Editing a minibinder against a Bacillota nucleotidyltransferase domain

The target is a nucleotidyltransferase domain-containing protein from Bacillota.

Target sequence: MEKIIVESITKEFDPYLIALFGSAARGELGEDSDIDIAFLTEKKIDSYQVFLLAQTMGEQLRRPVDLINLDEVSTVFQSQIVSTYRLLYCSDQKKRKLFEILVLKKYAKLNEERQIVLDRIAREGTIYGK

Starting minibinder: MEEKSSFLEELRRRRRERRKKAKPLSKKFFKHYKELRKEAKESGDEDGEEYLRKLYRRFMRYVRRFFEDEEEEEKLLEDQ

In silico complex, binder last:
Amino acid sequence: MEKIIVESITKEFDPYLIALFGSAARGELGEDSDIDIAFLTEKKIDSYQVFLLAQTMGEQLRRPVDLINLDEVSTVFQSQIVSTYRLLYCSDQKKRKLFEILVLKKYAKLNEERQIVLDRIAREGTIYGK
Amino acid sequence: MEEKSSFLEELRRRRRERRKKAKPLSKKFFKHYKELRKEAKESGDEDGEEYLRKLYRRFMRYVRRFFEDEEEEEKLLEDQ
Repeated sequence: MEKIIVESITKEFDPYLIALFGSAARGELGEDSDIDIAFLTEKKIDSYQVFLLAQTMGEQLRRPVDLINLDEVSTVFQSQIVSTYRLLYCSDQKKRKLFEILVLKKYAKLNEERQIVLDRIAREGTIYGK
Repeated sequence: MEEKSSFLEELRRRRRERRKKAKPLSKKFFKHYKELRKEAKESGDEDGEEYLRKLYRRFMRYVRRFFEDEEEEEKLLEDQ
């Protein structure tokens, strides 16, 4: 399983990081569970080719596969994945650590500003009070 | 209001960026999907048609899961 994942993604996208997340990362793959895979690369990539590779790997692994470029998903999703993922491959620990730091900073800033808006809603029933 | 405005601008920028990627992605999928569905129908390939229905559902879930905004971020942008 993991060898196919690493070889397939490396060949296509030249990643510096490949990781499992979700059920696969926790060792909790059920019969209905997808294999959730994230990667990071410095190359510009076509998101449709990412989807197509996931389908190809799903046929080889005989399980549904979701594959994502971690740089393309929301800050909330990035934070959830980075806090729980299990590394399969990493060729540049420095880039990985910088990415993790950036995600934590963005998530902290997002939560701080979101809390301001949520507090206003709780007091006034609207996002914008005047 | 400068911090609040900067936060909302960043959310809008991220949503625009994600939507920019999602739109051409969906266009490529639907073009390819339509071609494959036509071929399967014309050849009477019922297994191929079932596979394509499953693929369509997987693609729509994939886009919703990874390229749509979180509900909370979307609500904040809509409630302006």

All structures and binding effects described here were computed, not measured.

The first mutant, L25A+R61K+K75L+Q80N, ranked higher than the starting design. Binder Lys75 had made no stable contact, whereas leucine in this third-helix position lay against the target's Arg114, Val117 and Leu118, plausibly covering a greasy patch. Binder Ala25 still met the target's Ser47 and Tyr48, and binder Lys61 paired with target Asp66 as well as Asp34. The binder's Asn80 gave up glutamine's hydrogen bond to target Tyr128. All four edits were kept, and this became the working design.

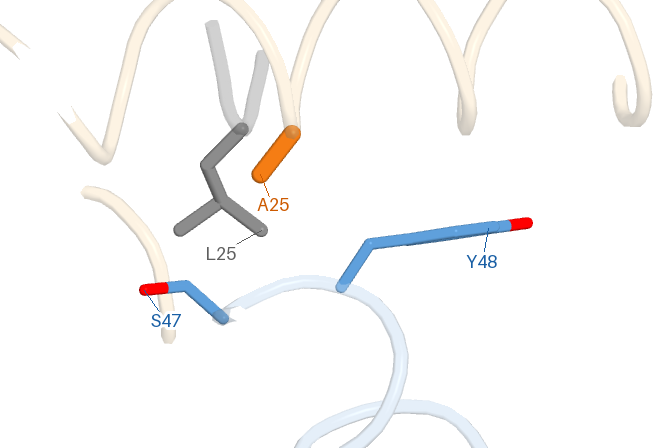
L25A beside target Ser47 and Tyr48, with the old side chain in gray, the new one in orange and the target's residues in blue. Only one of the repeated predictions is pictured each time, with dashes for its possible hydrogen bonds; a bond that most other predictions lack is treated as absent in the text.

With F7Q+E70L+E72L+L76D, computed binding went down. Binder Phe7, in the first helix, had rested on the target's Lys106, Lys109, Leu110 and Glu113; as the binder shifted, glutamine met target Ile116 instead. Binder Leu70 reached target Arg114, but binder Leu72 and Asp76 found no lasting partner. Putting an acid where leucine had touched target Glu113 may have caused repulsion.

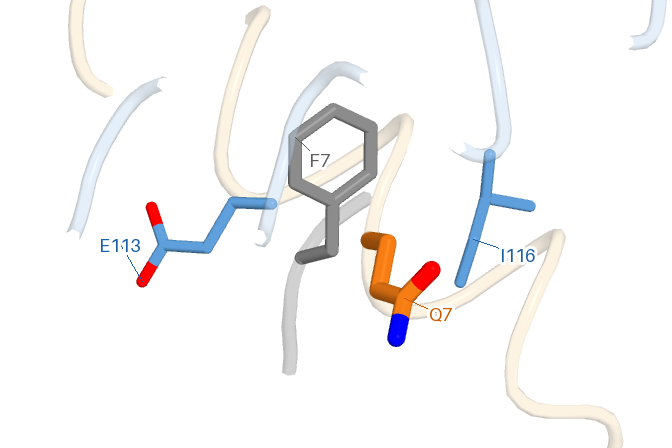
F7Q near target Glu113 and Ile116, with the old binder laid onto the new pose.

F7Y+R18K+A25N was predicted to be strongly deleterious. The binder moved, taking its Tyr7 over to target Val117. Binder Lys18 lost arginine's contacts with the target's Glu72, Val73 and Ser74, and binder Asn25 only grazed target Tyr48. Lysine preserves charge, but may be a poor substitute for arginine's broad, flat tip.

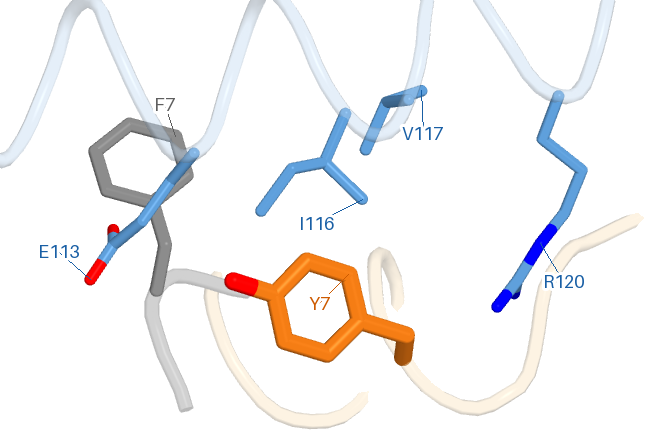
F7Y near target Glu113, Ile116, Val117 and Arg120, with the old binder laid onto the new pose.

The mutant F7Y+L55D+R58D+L76R ranked far lower, and no reliable complex emerged. In the binder's second helix, Leu55 had lain against target Phe51 and Gln55, and Arg58 had hydrogen-bonded to that glutamine. Aspartates probably suit neither the aromatic surface nor the nearby target acids, though the other edits may also have contributed.

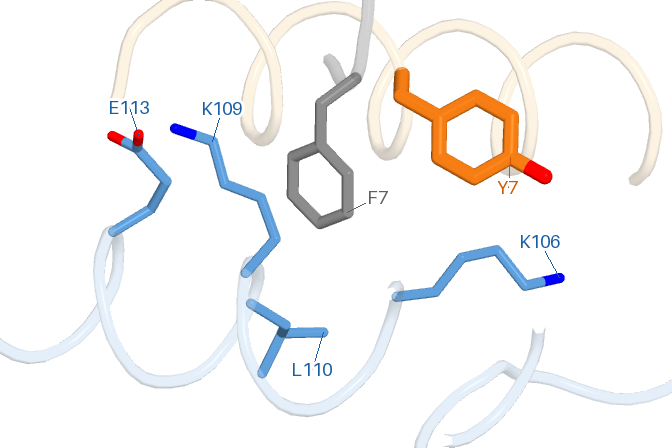
F7Y among target Lys106, Lys109, Leu110 and Glu113, with the mutant laid onto the working design's pose.

R14M+Y51F+L76M was less likely to bind, by the model. Binder Arg14 had hydrogen-bonded to the backbone of target Asp71 and Val73, which a methionine side chain cannot do. Binder Phe51 lacked the hydroxyl that had bonded to target Glu59, and binder Met76 lost touch with target Glu113 in a shifted pose.

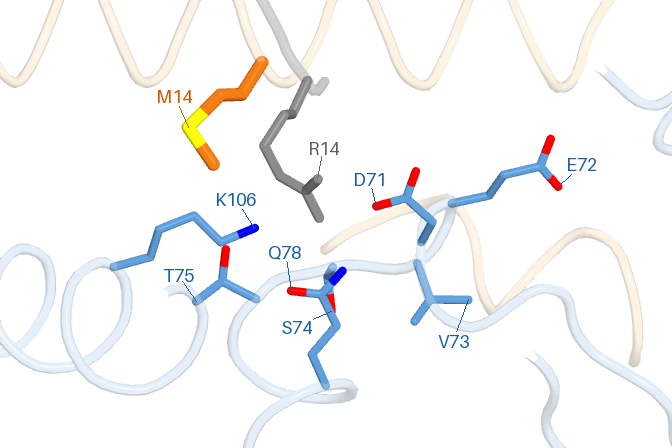
R14M beside the target's Asp71 to Thr75, Gln78 and Lys106.

Computed binding fell steeply with R14P+F59W+L76R. Binder Trp59 kept phenylalanine's contacts with target Tyr48 and Phe51, but the binder shifted and neither its Pro14 nor its Arg76 held on to the target. Besides removing arginine's hydrogen bonds, proline probably disturbed the first helix, since it has no backbone amide hydrogen.

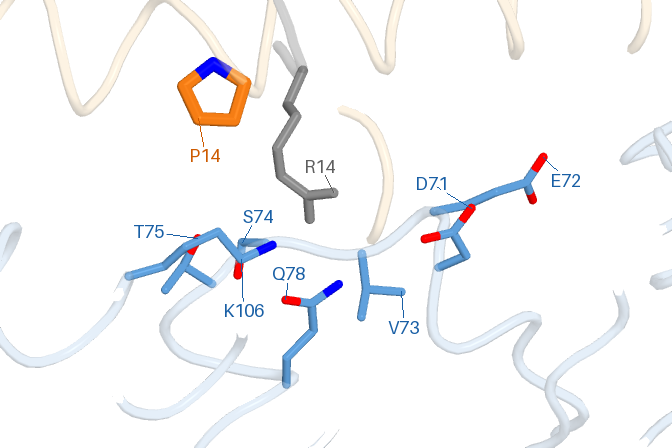
R14P beside the target's Asp71 to Thr75, Gln78 and Lys106.

R58E+Y62Q+D79N was predicted to be highly damaging and left the binder's placement uncertain. Binder Tyr62 had covered the target's Ser47, Val50 and Phe51 while bonding to the Ser47 backbone, a double role that glutamine is unlikely to fill. The binder's position 58 again became acidic near target acids, while its Asp79 had no stable contact to lose.

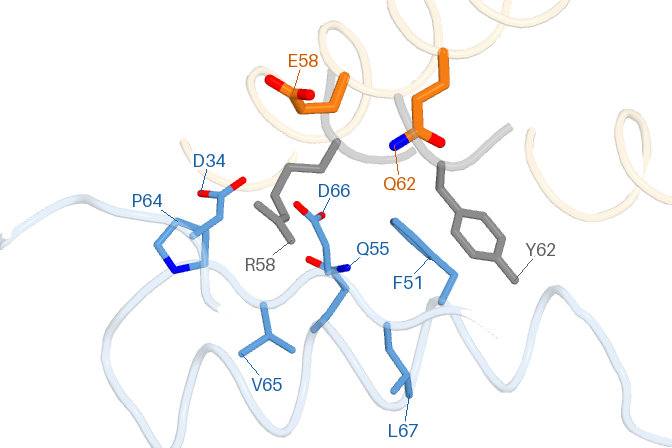
Y62Q and R58E near target Asp34, Phe51, Gln55 and Asp66, with the mutant laid onto the working design's pose.

K28F+K61N+E72Y+D79Y ranked far below the working design, with no dependable pose. Binder Lys28 had formed a salt bridge with target Asp46, binder Lys61 had paired with target Asp34 and Asp66, and binder Glu72 had touched target Val76 and Arg114. Removing positive charges from an acidic surface is a plausible cause.

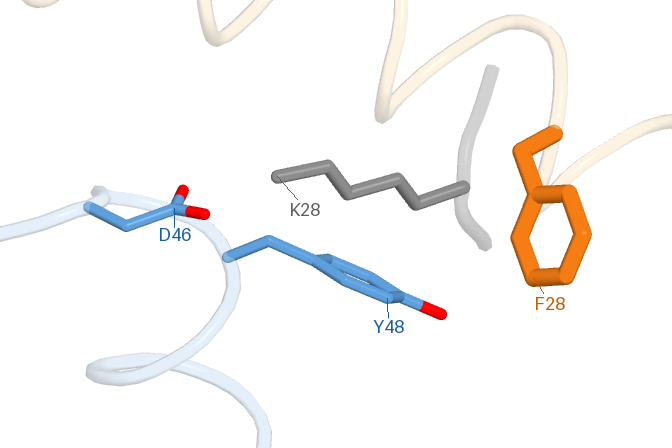
K28F beside target Asp46 and Tyr48.

By the model, A25L+K28L+F59I was much less likely to bind, and it could not be placed with confidence. All three binder positions had touched target Tyr48. Leucine at 25 had been accommodated in the starting design, so suspicion falls more on losing the binder's Lys28 charge and Phe59 ring.

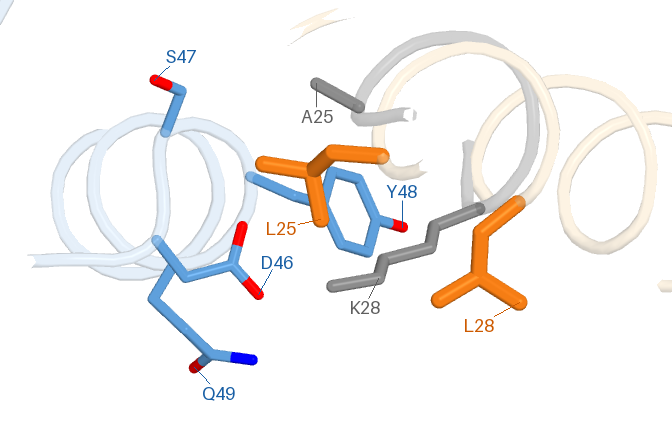
A25L and K28L beside target Asp46, Ser47, Tyr48 and Gln49, with the mutant laid onto the working design's pose.

For K4W+K28Y+E70T, computed binding dropped sharply. Binder Trp4 still touched target Glu113 and binder Tyr28 still touched target Tyr48, but the lysines' salt bridges to target Glu113 and Asp46 were gone. Binder Thr70 added a contact with target Phe77. Aromatic packing apparently could not replace charge pairing here.

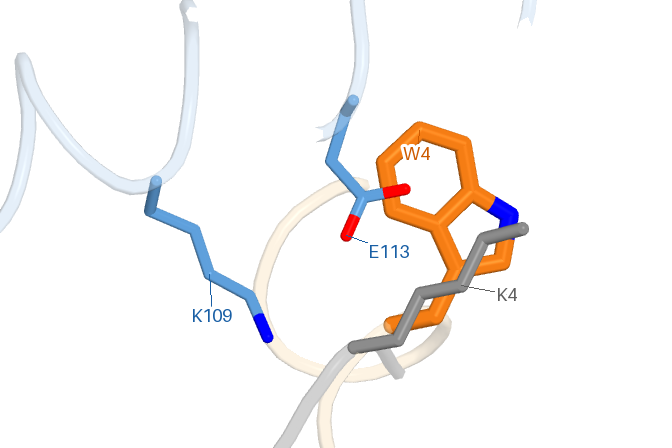
K4W beside target Lys109 and Glu113.

F59V+F66Y+L76K ranked much lower and gave no trustworthy arrangement. Valine is probably too short to cover target Tyr48 and Phe51 as binder Phe59 had. The other edits added a hydroxyl to binder Phe66, beside target Ser47, and a charge at the binder's formerly nonpolar position 76; their effects cannot be separated.

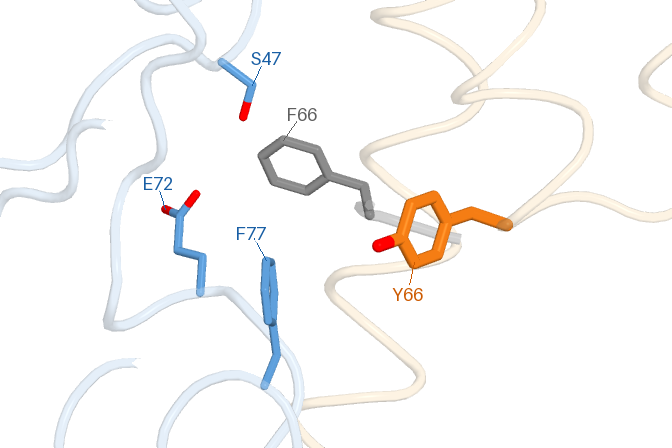
F66Y near target Ser47, Glu72 and Phe77, with the mutant laid onto the working design's pose.

K28V+R58G+Y62A+E70W was predicted to be severely deleterious. The binder settled in a different pose, with its Val28 on target Leu104, its Ala62 on target Ala108, its Gly58 just brushing target Lys105 and its Trp70 unengaged. Trimming long side chains probably removed what had held it around target Tyr48 and Phe51.

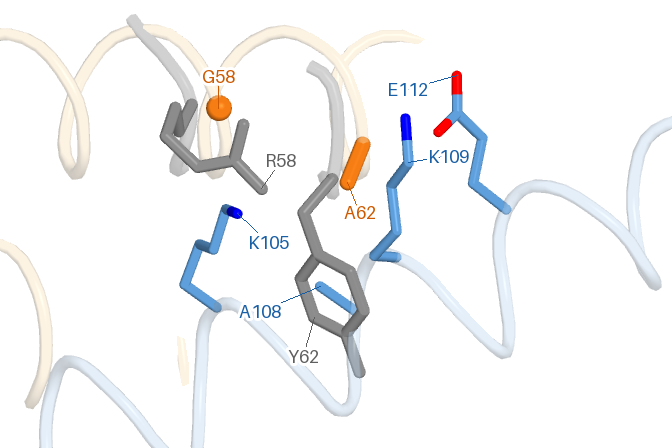
Y62A and R58G near target Lys105, Ala108, Lys109 and Glu112, with the old binder laid onto the new pose.

F7D+F59Y+Y62V+E73V sent computed binding far down. In a shifted pose, binder Asp7 sat near the like charge of target Glu113, binder Tyr59 kept target Phe51 but lost Tyr48, and binder Val62 hardly reached the surface. Binder Val73 lost glutamate's hydrogen bonds to the backbone of target Thr75 and Val76. Any of these could have contributed.

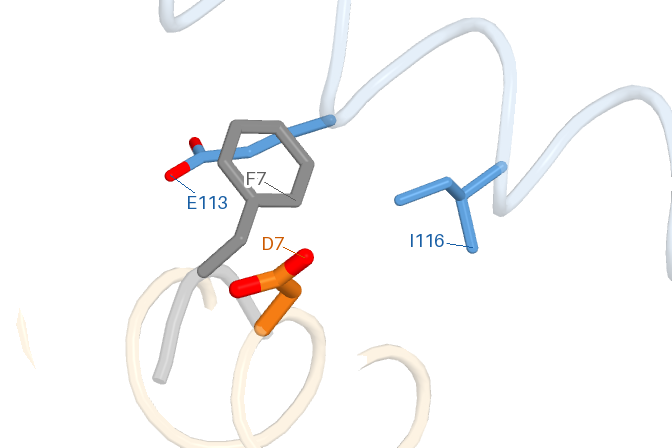
F7D near target Glu113 and Ile116, with the old binder laid onto the new pose.

The mutant F29Y+R65Y+F66H ranked lower. Binder Tyr29 stayed on target Tyr48 and Phe51. Binder Tyr65 gave up arginine's salt bridge to target Asp36 but gained target Ile68, and binder His66 bonded to the backbone of target Asn69. These local contacts do not explain the decline, although the binder's Lys4 and Arg14 lost bonds elsewhere.

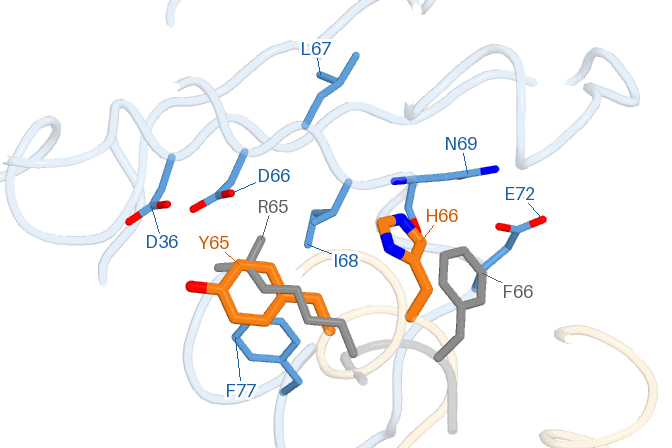
R65Y and F66H near target Asp36, Asp66, Ile68, Asn69 and Phe77.

F7L+R65L+F66L was predicted to be beneficial. Binder Leu7 kept to the target's Lys106, Lys109 and Leu110, while nearby binder Glu10 gained a salt bridge to that Lys106. Binder Leu65 lay against target Asp66, Ile68 and Phe77 without the Asp36 salt bridge, and binder Leu66 only skimmed the surface. Tyrosine at 65 had met the same partners, so any advantage of leucine there may lie in its compact shape. All three edits entered the working design.

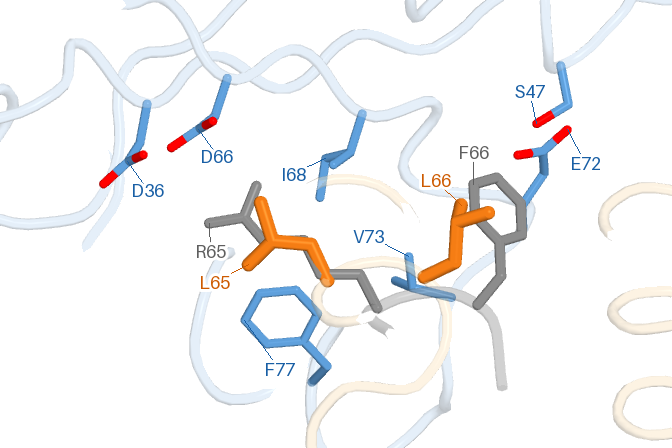
R65L and F66L near target Asp36, Ser47, Asp66, Ile68 and Phe77.

L7Y+E10A+K21E was far less likely to bind, by the model. Binder Tyr7 bonded to the backbone of target Lys106, but binder Ala10 lost the salt bridge to that lysine. Binder Lys21 had paired with target Glu72, and the edit put acid beside acid, probably turning attraction into repulsion.

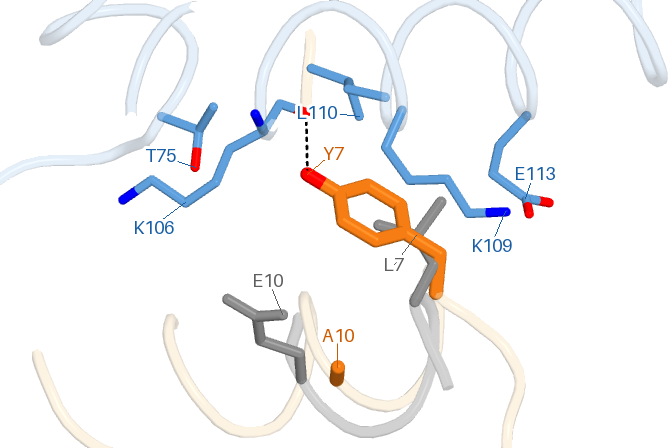
L7Y and E10A near target Thr75, Lys106, Lys109, Leu110 and Glu113, with the old binder laid onto the new pose.

F29L+R58L+F59Y was predicted to be very damaging, with no convincing pose. In the current working design, binder Arg58 paired with target Asp34 and Asp66 and bonded to the backbone of target Val65, none of which a leucine side chain can do. Both binder phenylalanines on target Tyr48 and Phe51 were altered too.

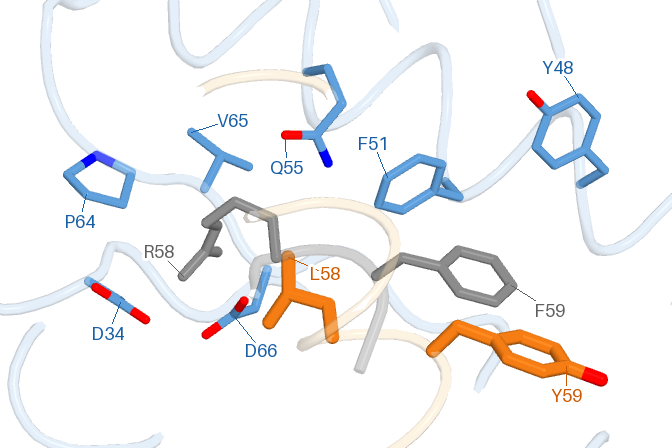
R58L and F59Y near target Asp34, Tyr48, Phe51, Val65 and Asp66, with the mutant laid onto the working design's pose.

With E10D+D69G+L76V, computed binding went up. Binder Val76 touched the target's Leu110 and Arg114 as well as Glu113, suggesting that a short, branched side chain nestled better than leucine. Binder Asp10 preserved the salt bridge to target Lys106. In the binder's loop, Gly69 gave up most of aspartate's contact with target Val76 and Phe77, but may have eased the turn. These edits joined the working design.

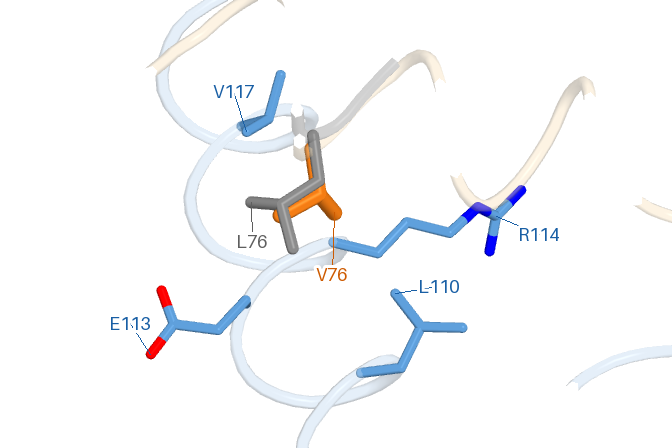
L76V among target Leu110, Glu113, Arg114 and Val117.

R16K+E68L+D79S was predicted to be neutral. Binder position 16 had no stable contact either way. Binder Leu68 still touched target Phe77 and bonded to target Ser74 through its own backbone, which needs no particular side chain. Binder Ser79 stayed on target Val117 but lost the salt bridge to target Arg120. These edits were not kept.

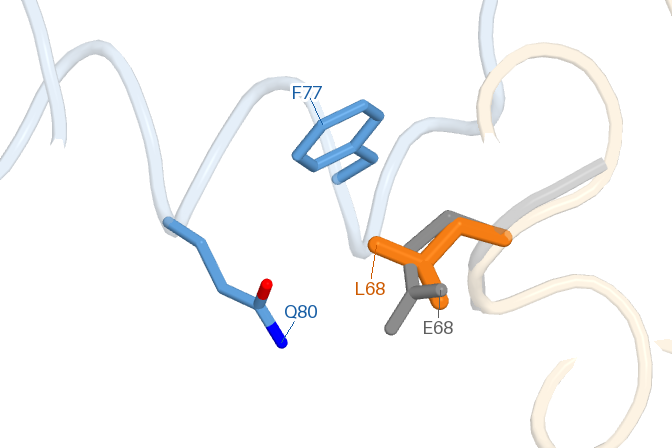
E68L beside target Phe77 and Gln80.

The best design overall therefore carried F7L+E10D+L25A+R61K+R65L+F66L+D69G+K75L+L76V+Q80N. It ranked far higher than the start, with a confidently predicted interface.

Final sequence: MEEKSSLLEDLRRRRRERRKKAKPASKKFFKHYKELRKEAKESGDEDGEEYLRKLYRRFMKYVRLLFEGEEEEELVLEDN

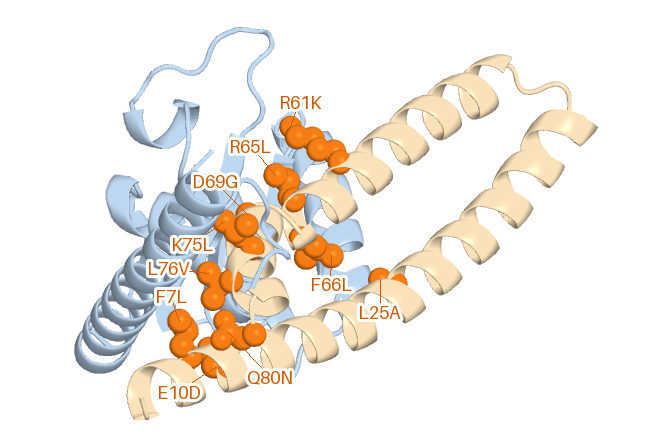
The whole final complex, with the target in pale blue, the binder in pale orange and the side chains that differ from the start as orange spheres.

Because edits always came in groups, preferences at single positions remain inferences. Around the target's Tyr48 and Phe51, the predictions favor aromatic cover from binder Phe29, Phe59 and Tyr62. Along the target's helix from Lys106 to Leu118, they favor aliphatic side chains, namely binder Leu7, Leu75 and Val76, with binder Leu65 likewise covering target Ile68 and Phe77.

Around these patches, the predictions favor complementary charges: binder Lys4 at target Glu113, Lys21 near target Glu72, Lys28 at target Asp46, Arg58 and Lys61 at target Asp34 and Asp66, and an acid at binder position 10 for target Lys106. They also favor binder Arg14, Arg18 and Glu73 for hydrogen bonds to the target's backbone from Glu72 to Val76. They disfavor acids facing target acids, charges at binder positions 7 and 76, proline within the first helix, shrinking binder Phe59 or Tyr62, and replacing binder Lys28 or Arg58 with uncharged residues.